# A minibinder against elongation factor 1-delta

The target was elongation factor 1-delta, a nucleotide exchange factor in protein synthesis.

Target sequence: MDIPFQNHECEYGGGEAERIKEQRLQEYAAKKAKKPALIAKSSILLDVKPWDDETDMAKLEECVRSVKVDGLLWGASKLVPVGYGIKKLQINCVVEDDKVGTDLLEEEITKFEDYVQSVDVAAFNKI

Starting minibinder, 71 residues: SEIERLYRELARLARRYPHKKRVTRIFRKARKMYRKYRRRERGGHHDPPFRHYVHEFLRTALRRVKRIIAQ

Predicted starting complex, target first:
């Protein structure tokens, strides 16, 4: 019968200041390696307004979601009445701050000229 | 009124640039909204929130038309 054993008597001698410095560097490096690369992201809520009450809002949403940009992820949406028979599309997205700005989103979305009258940022939160 | 002034300026630009499809398309949509506004006002339905919406709608439309023309 084999007996597993462990010998635990190891003592480090010498250069305590150097060991502490090296340990702090190793701790810092391990801390950075444990965290995934920090990618600054933001949650953006957009109000996308149609031209009138006859605008096909399902097609409008389809157009908005068709915008594909590296660092952009579309989220939940809803139709919000603004009165007068008109509804706006309120849609959330998450963007990587260094890749996608609100100006780009507004520009790309307003290209759907048959559906989109205007785009406004309703909320902007770093996450 | 300011709404009528904005609409008339948009109409003048659309007439001056009839070859720019984006301009004429924007104008036709604005005309439809303006007619709805006028019908409500003539019917005695004074609705300050709707008047404000139409005002901003026309300001935005005019700004976009001017940007297109400047390209």
């Amino acid at each position: 019968m084999d007996i597993p054993f462990q010998n635990h008597e190891c003592e480090y001698g010498g250069g305590e200041a150097e060991r502490i410095k090296e340990q702090r560097l190793q701790e810092y490096a391990a801390k950075k390696a444990k965290k995934p690369a920090l990618i600054a992201k933001s949650s953006i809520l957009l109000d996308v307004k149609p031209w009138d009450d006859e605008t096909d809002m399902a097609k409008l949403e389809e157009c908005v979601r068709s915008v594909k940009v590296d660092g952009l992820l579309w989220g939940a949406s809803k139709l919000v009445p603004v009165g007068y028979g008109i509804k706006k599309l309120q849609i959330n997205c998450v963007v990587e701050d260094d890749k996608v700005g609100t100006d780009l989103l507004e520009e790309e979305i307003t290209k759907f000229e048959d559906y989109v009258q205007s785009v406004d940022v309703a909320a902007f939160n770093k996450i | 009124s300011e709404i009528e002034r904005l609409y008339r300026e948009l109409a003048r630009l659309a007439r001056r640039y009839p070859h720019k499809k984006r301009v004429t398309r924007i104008f036709r949509k604005a005309r439809k909204m303006y007619r709805k506004y006028r019908r409500r006002e003539r019917g005695g339905h004074h609705d300050p929130p709707f008047r404000h919406y139409v005002h901003e709608f026309l300001r935005t439309a005019l700004r976009r038309v001017k940007r297109i023309i400047a390209q």

The site on the target comprised W51, the acidic loop D52–E54, a hydrophobic group of V82, Y84 and I86, and a polar stretch including E113, D114, Q117 and S118. The binder faced it with helices 2 and 3. All structures and binding effects were computed rather than measured. Each round mutated the best binder so far, called the reference.

1. K29V shortened a helix 2 lysine that lay against target W51. The predicted interface became weaker, and the starting design remained the reference. The variant could not be placed reliably on the target; perhaps a short, β-branched side chain could not reach the tryptophan.

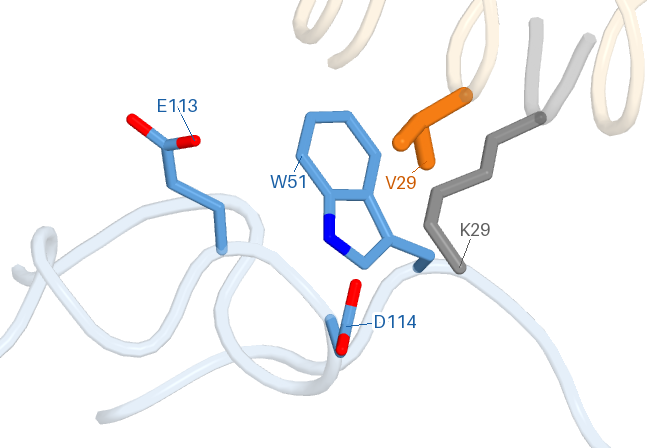
K29V near target W51, E113 and D114, with the old side chain gray, the new one orange and target residues blue. In every panel, a dashed line is a polar contact in that particular model; the text follows the consensus of the predictions, so the two can differ.

2. R64M replaced a helix 3 arginine that hydrogen-bonded to the backbone of target V116 and Q117. The computed effect on binding was unfavorable, and the mutation was dropped. No dependable binding mode emerged, suggesting that the starting design relied on those bonds, which methionine's side chain cannot donate.

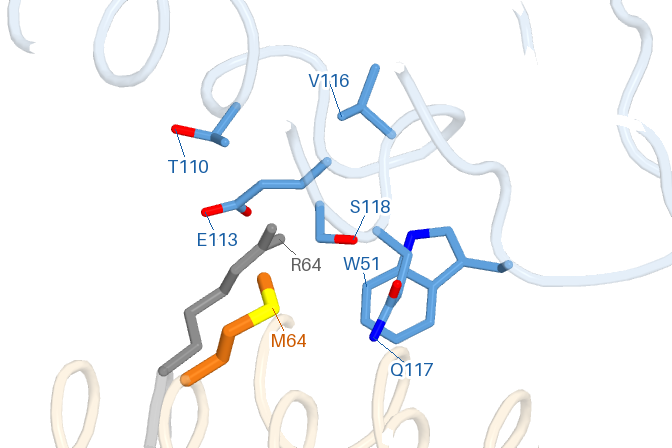
R64M with target W51, E113, V116 and Q117.

3. F57K put a charge on helix 3, where phenylalanine touched target W51 and Q117 and made a backbone hydrogen bond to the latter. Predicted binding stayed put, as did the reference. The lysine added hydrogen bonds to target Q117 and S118, but left W51 and approached the like charge of target K49. Gains, including new helix 2 contacts, plausibly canceled losses.

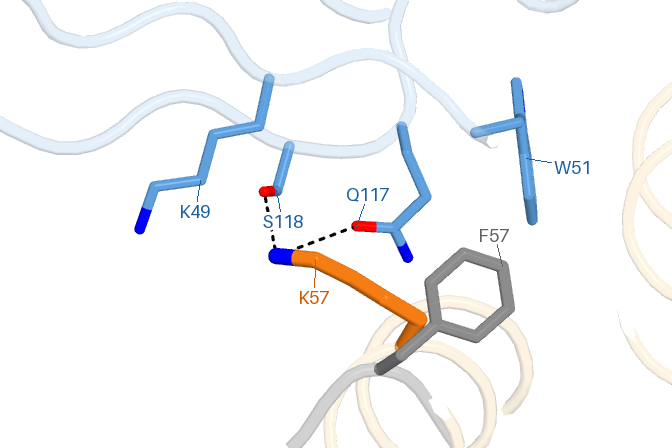
F57K with target K49, W51, Q117 and S118.

4. F57L exchanged the same ring, against target W51 and Q117, for a smaller aliphatic group. Predicted affinity rose, and the variant became the reference. Leucine kept both partners without the backbone hydrogen bond, while binder M33 replaced I26 against the tryptophan. The smaller hydrophobe may have let the helices settle better around that ring.

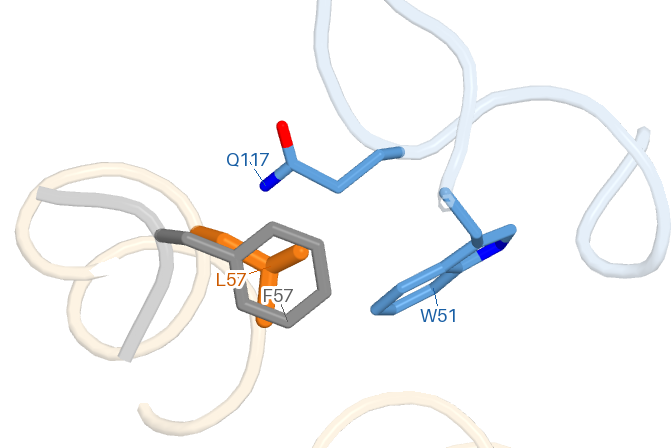
F57L with target W51 and Q117.

5. Y53S removed a helix 3 ring that rested on target K49, V82 and I86 and hydrogen-bonded to the backbone of target P50. Of the two designs, the reference was the better predicted binder and was kept. Serine reached only target Y84, touching it and forming a hydrogen bond, which was probably poor compensation for the uncovered hydrophobic surface.

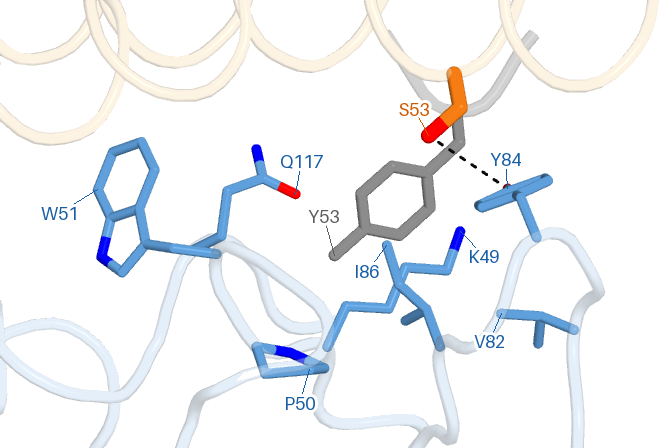
Y53S with target K49, P50, V82, Y84 and I86.

6. A61Y enlarged a helix 3 alanine that sat against target W51. The modelled interface became far weaker, so alanine stayed. The variant had no well-defined placement, most likely because tyrosine could not fit where a methyl group had met the tryptophan.

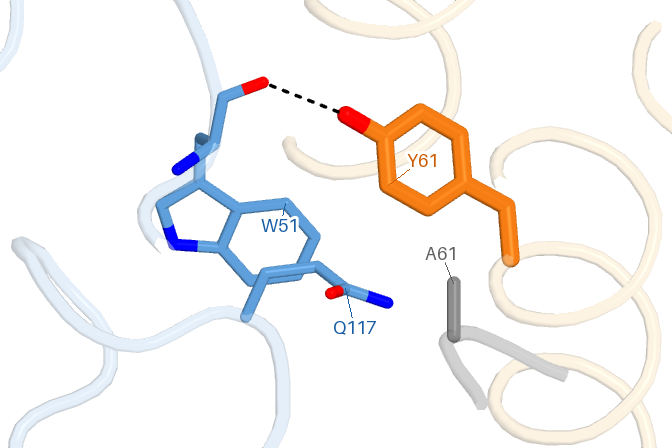
A61Y with target W51 and Q117.

7. K29Y, K32N and T60Q came together. In the reference, K29 touched target W51 and D114 and bonded to the latter's backbone, K32 formed salt bridges with target D52 and E54, and T60 hydrogen-bonded to target Q117. The computed effect was neutral, and none was kept. Y29 retained both partners, N32 had no stable contact, and Q60 leaned on target S118. Individual effects may have offset one another.

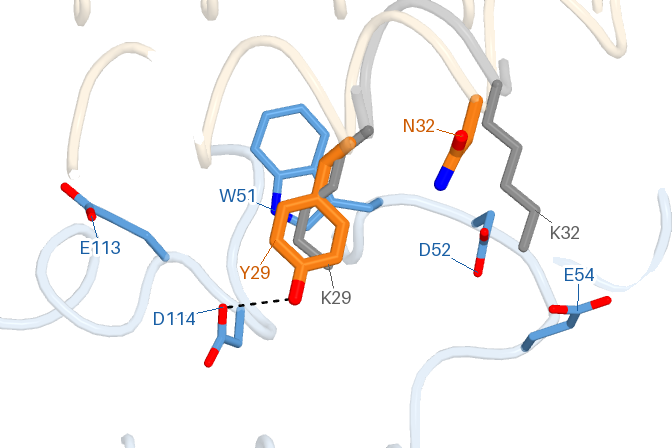
K29Y and K32N with target W51, D52, E54 and D114.

8. R22A, F50Q and R64M changed, respectively, a salt-bridge partner of target E113, a ring against target Y84, and the arginine bonded to the backbone of target V116 and Q117. Predicted binding went down sharply, and the set was discarded. No reliable complex emerged. Disturbing three attachment points was probably too much, though the blame could not be divided.

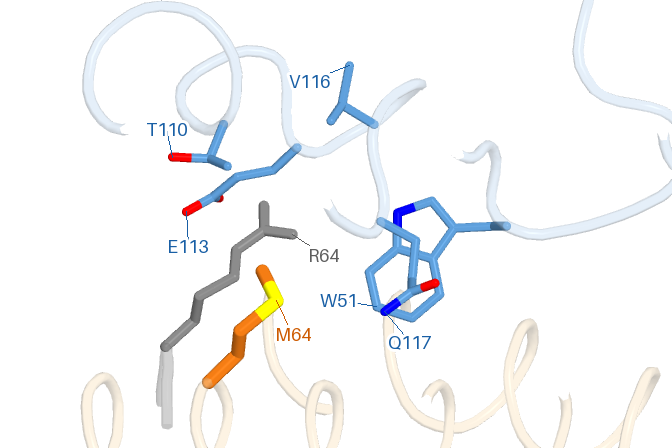
R64M, one of the three mutations, with target W51, E113, V116 and Q117.

9. M33Y put a ring on helix 2 where methionine touched target W51 and D52. Expected affinity sank far below that of the reference, which stood. Tyrosine met target D52 and I86 and hydrogen-bonded to target D53, but left the tryptophan, and binder K32 lost its bridge to target D52. The rigid ring probably disturbed the local fit.

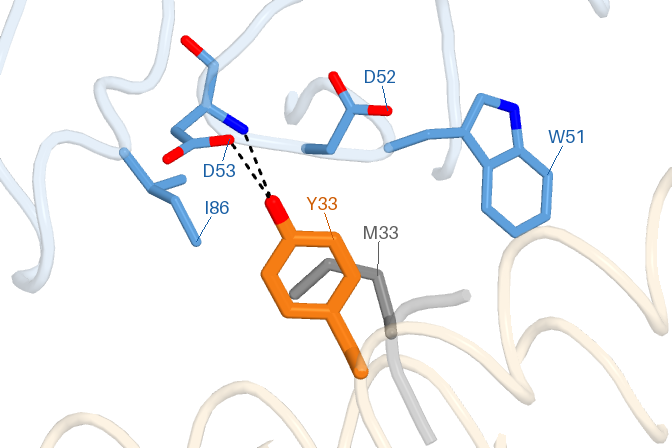
M33Y with target W51, D52, D53 and I86.

10. K66R altered a helix 3 lysine with no lasting target contact. Neither design was the better predicted binder, so the reference stayed. Arginine found no partner either, as might be expected of a conservative change outside the interface.

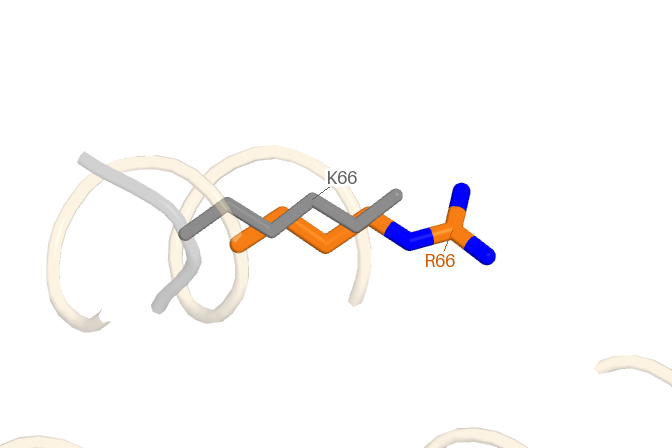
K66R, with no target residue close enough to draw.

11. M33I introduced branching at the methionine that touched target W51 and D52. The predicted interface became weaker, and methionine was retained. Isoleucine touched the same residues, so the contacts did not explain the loss. A flexible, unbranched chain may simply have fitted better.

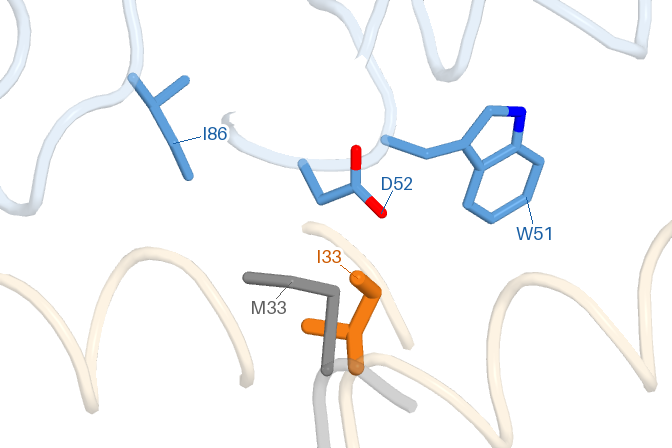
M33I with target W51, D52 and I86.

12. R67H replaced a helix 3 arginine that had no regular partner on the target. The computed verdict was neutral, leaving the reference unchanged. Histidine was equally unengaged, suggesting that this charge mattered little.

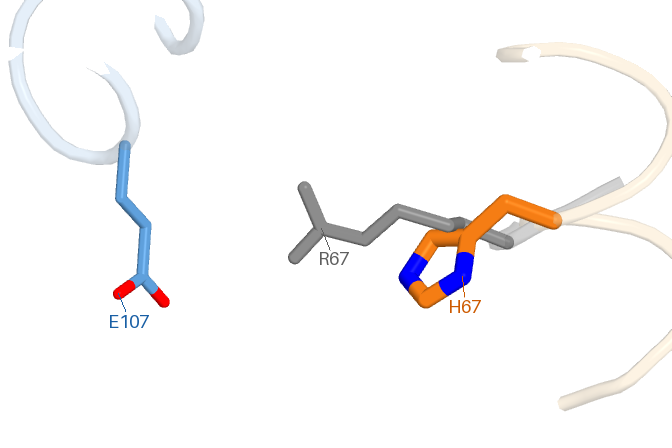
R67H with target E107.

13. K36I removed the helix 2 charge that paired with target D53. Modelled binding went down, and lysine stayed. Isoleucine made no persistent contact. Binder K32 picked up a bridge to target D53, but one lysine apparently served this acidic loop less well than two.

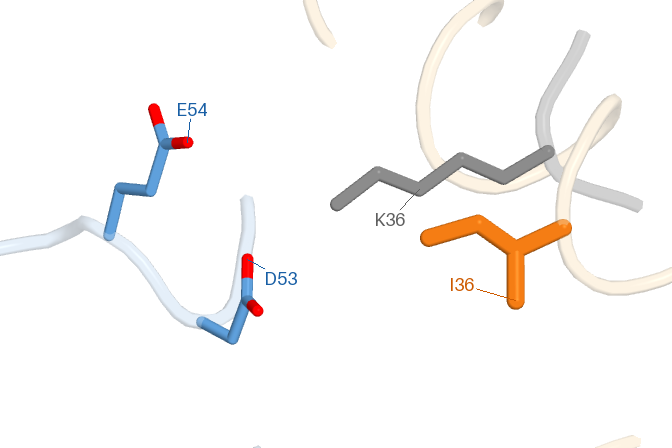
K36I with target D53 and E54.

14. M33K replaced the methionine against target W51 and D52 with a charged chain of similar length. Predicted affinity fell far below that of the reference, which was kept. The variant could not be positioned with confidence. Despite the nearby acids, this spot may have been too enclosed for a charge that needs hydration.

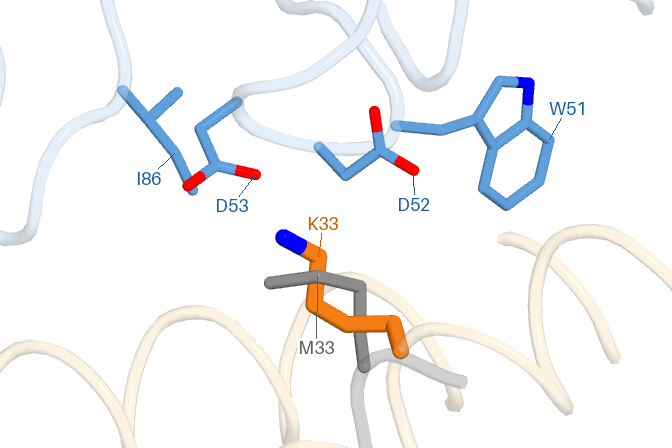
M33K with target W51, D52, D53 and I86.

15. R40M changed a helix 2 arginine that made no sustained target contact. The prediction preferred neither design, and the reference stood. Methionine reached target Y84 and binder F50 gained target I86, but these extra contacts seemed to add little.

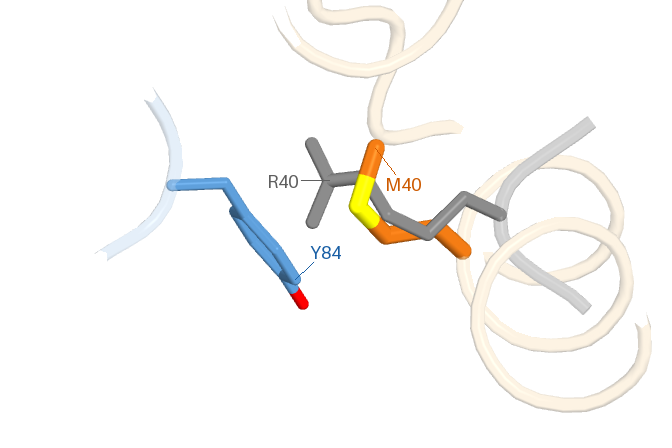
R40M with target Y84.

16. K29L, R31E and P49G were combined. K29 had touched target W51 and D114 and bonded to the latter's backbone, while R31 on helix 2 and P49 on helix 3 had no stable partners in the reference. The predicted interface became stronger, and all three were carried forward. L29 lay against target W51, G49 made a backbone hydrogen bond to target Y84, and E31 remained unengaged. Binder K36 gained a bridge to target E54, and binder M33 left the tryptophan. Leucine's hydrophobicity or glycine's flexibility could have helped, but no mutation was tested alone.

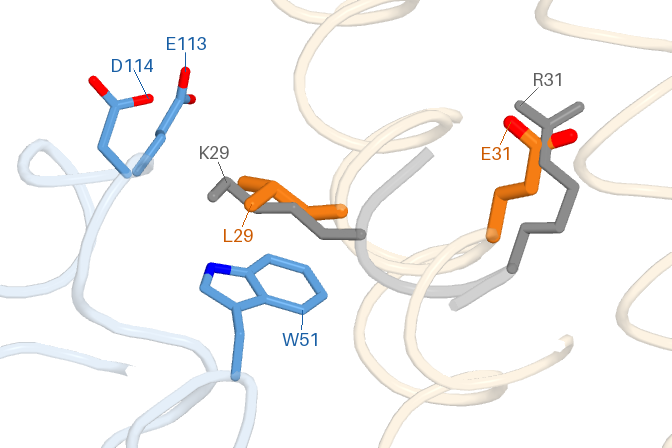
K29L and R31E with target W51, E113 and D114.

17. R64M was tried in this new background, where the arginine still bonded to the backbone of target V116 and Q117. The computed effect was favorable, and the variant became the reference. Methionine settled against target W51 and E113, and binder T60 added packing against target Q117. Since the same mutation had lost in round 2, the intervening changes had probably made a hydrophobic contact here worth more than the hydrogen bonds.

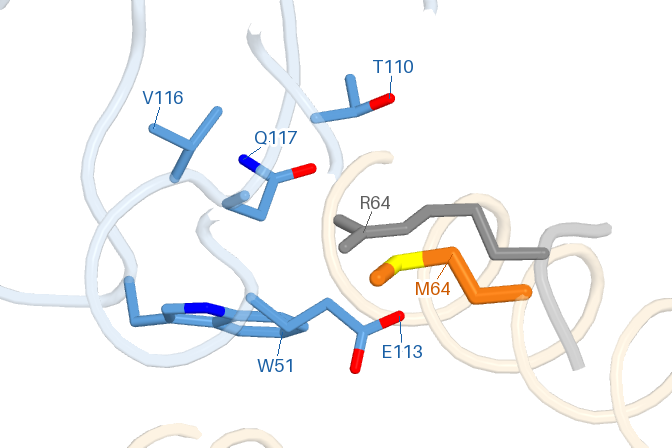
R64M with target W51, E113, V116 and Q117.

18. T60N replaced the helix 3 threonine that touched and hydrogen-bonded to target Q117. Predicted binding went up, and the mutation was kept. Asparagine retained only the hydrogen bond, so the contacts did not account for the gain; its amide may have offered better bonding geometry.

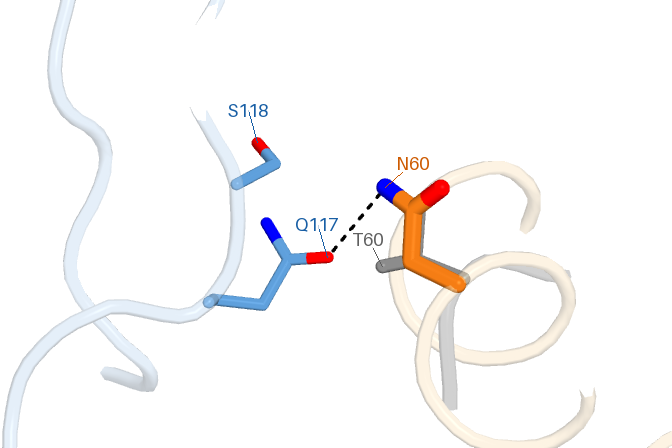
T60N with target Q117 and S118.

19. L29R restored a positive charge where leucine rested on target W51. Expected affinity dropped below that of the reference, so leucine stayed. Arginine still touched the tryptophan and added a salt bridge to target D114, but binder I26 lost target W51 and binder K36 lost target E54. The new bridge may have drawn helix 2 out of position.

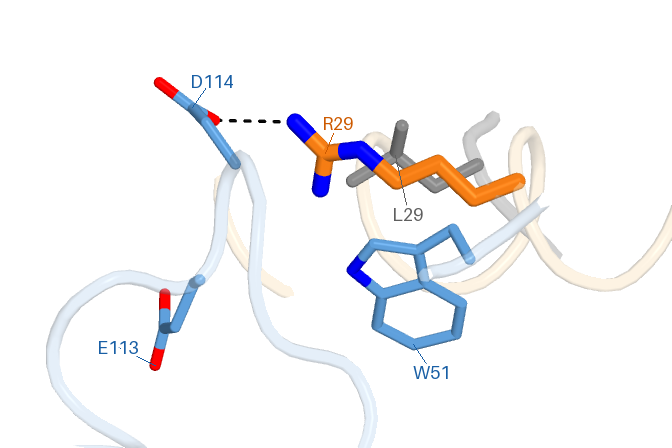
L29R with target W51, E113 and D114.

The best design came from round 18 and carried K29L, R31E, P49G, F57L, T60N and R64M. It was predicted to bind far better than the start, with a confidently modelled interface.

Final sequence: SEIERLYRELARLARRYPHKKRVTRIFRLAEKMYRKYRRRERGGHHDPGFRHYVHELLRNALRMVKRIIAQ

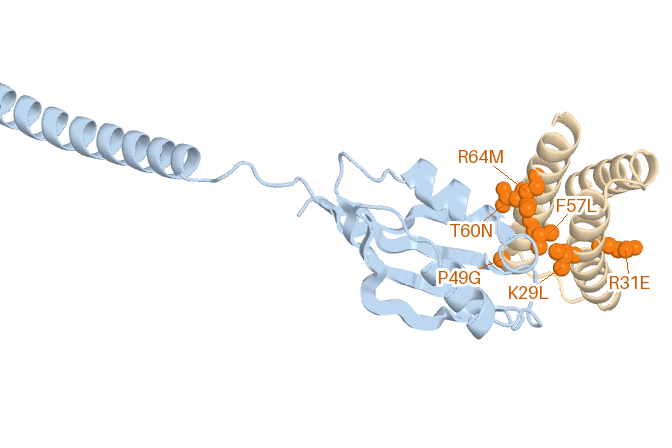
The final complex, with the target pale blue, the binder pale orange and side chains that differ from the start as orange spheres.

Overall, the predictions favored surrounding target W51 with aliphatic side chains: binder I26, L29, L57, a small A61 and M64, the last beneficial only after other changes were in place. They favored flexible, uncharged M33 beside target D52 and I86, and aromatic Y53 across target K49, V82, Y84 and I86, with binder G49 and F50 also meeting target Y84. Around this core, the preferred design placed K32 and K36 against the target's D52–E54 loop, R22 and R25 against target E113 and D114, and the N60 amide against target Q117.

The predictions argued against bulk at binder position 61, a ring, β-branch or positive charge at 33, valine or arginine at 29, and loss of the ring at 53 or the charge at 36. The changes tried at 40, 66 and 67 made little difference, and an added hydrogen bond or salt bridge was no guarantee of better predicted binding when packing around target W51 was lost.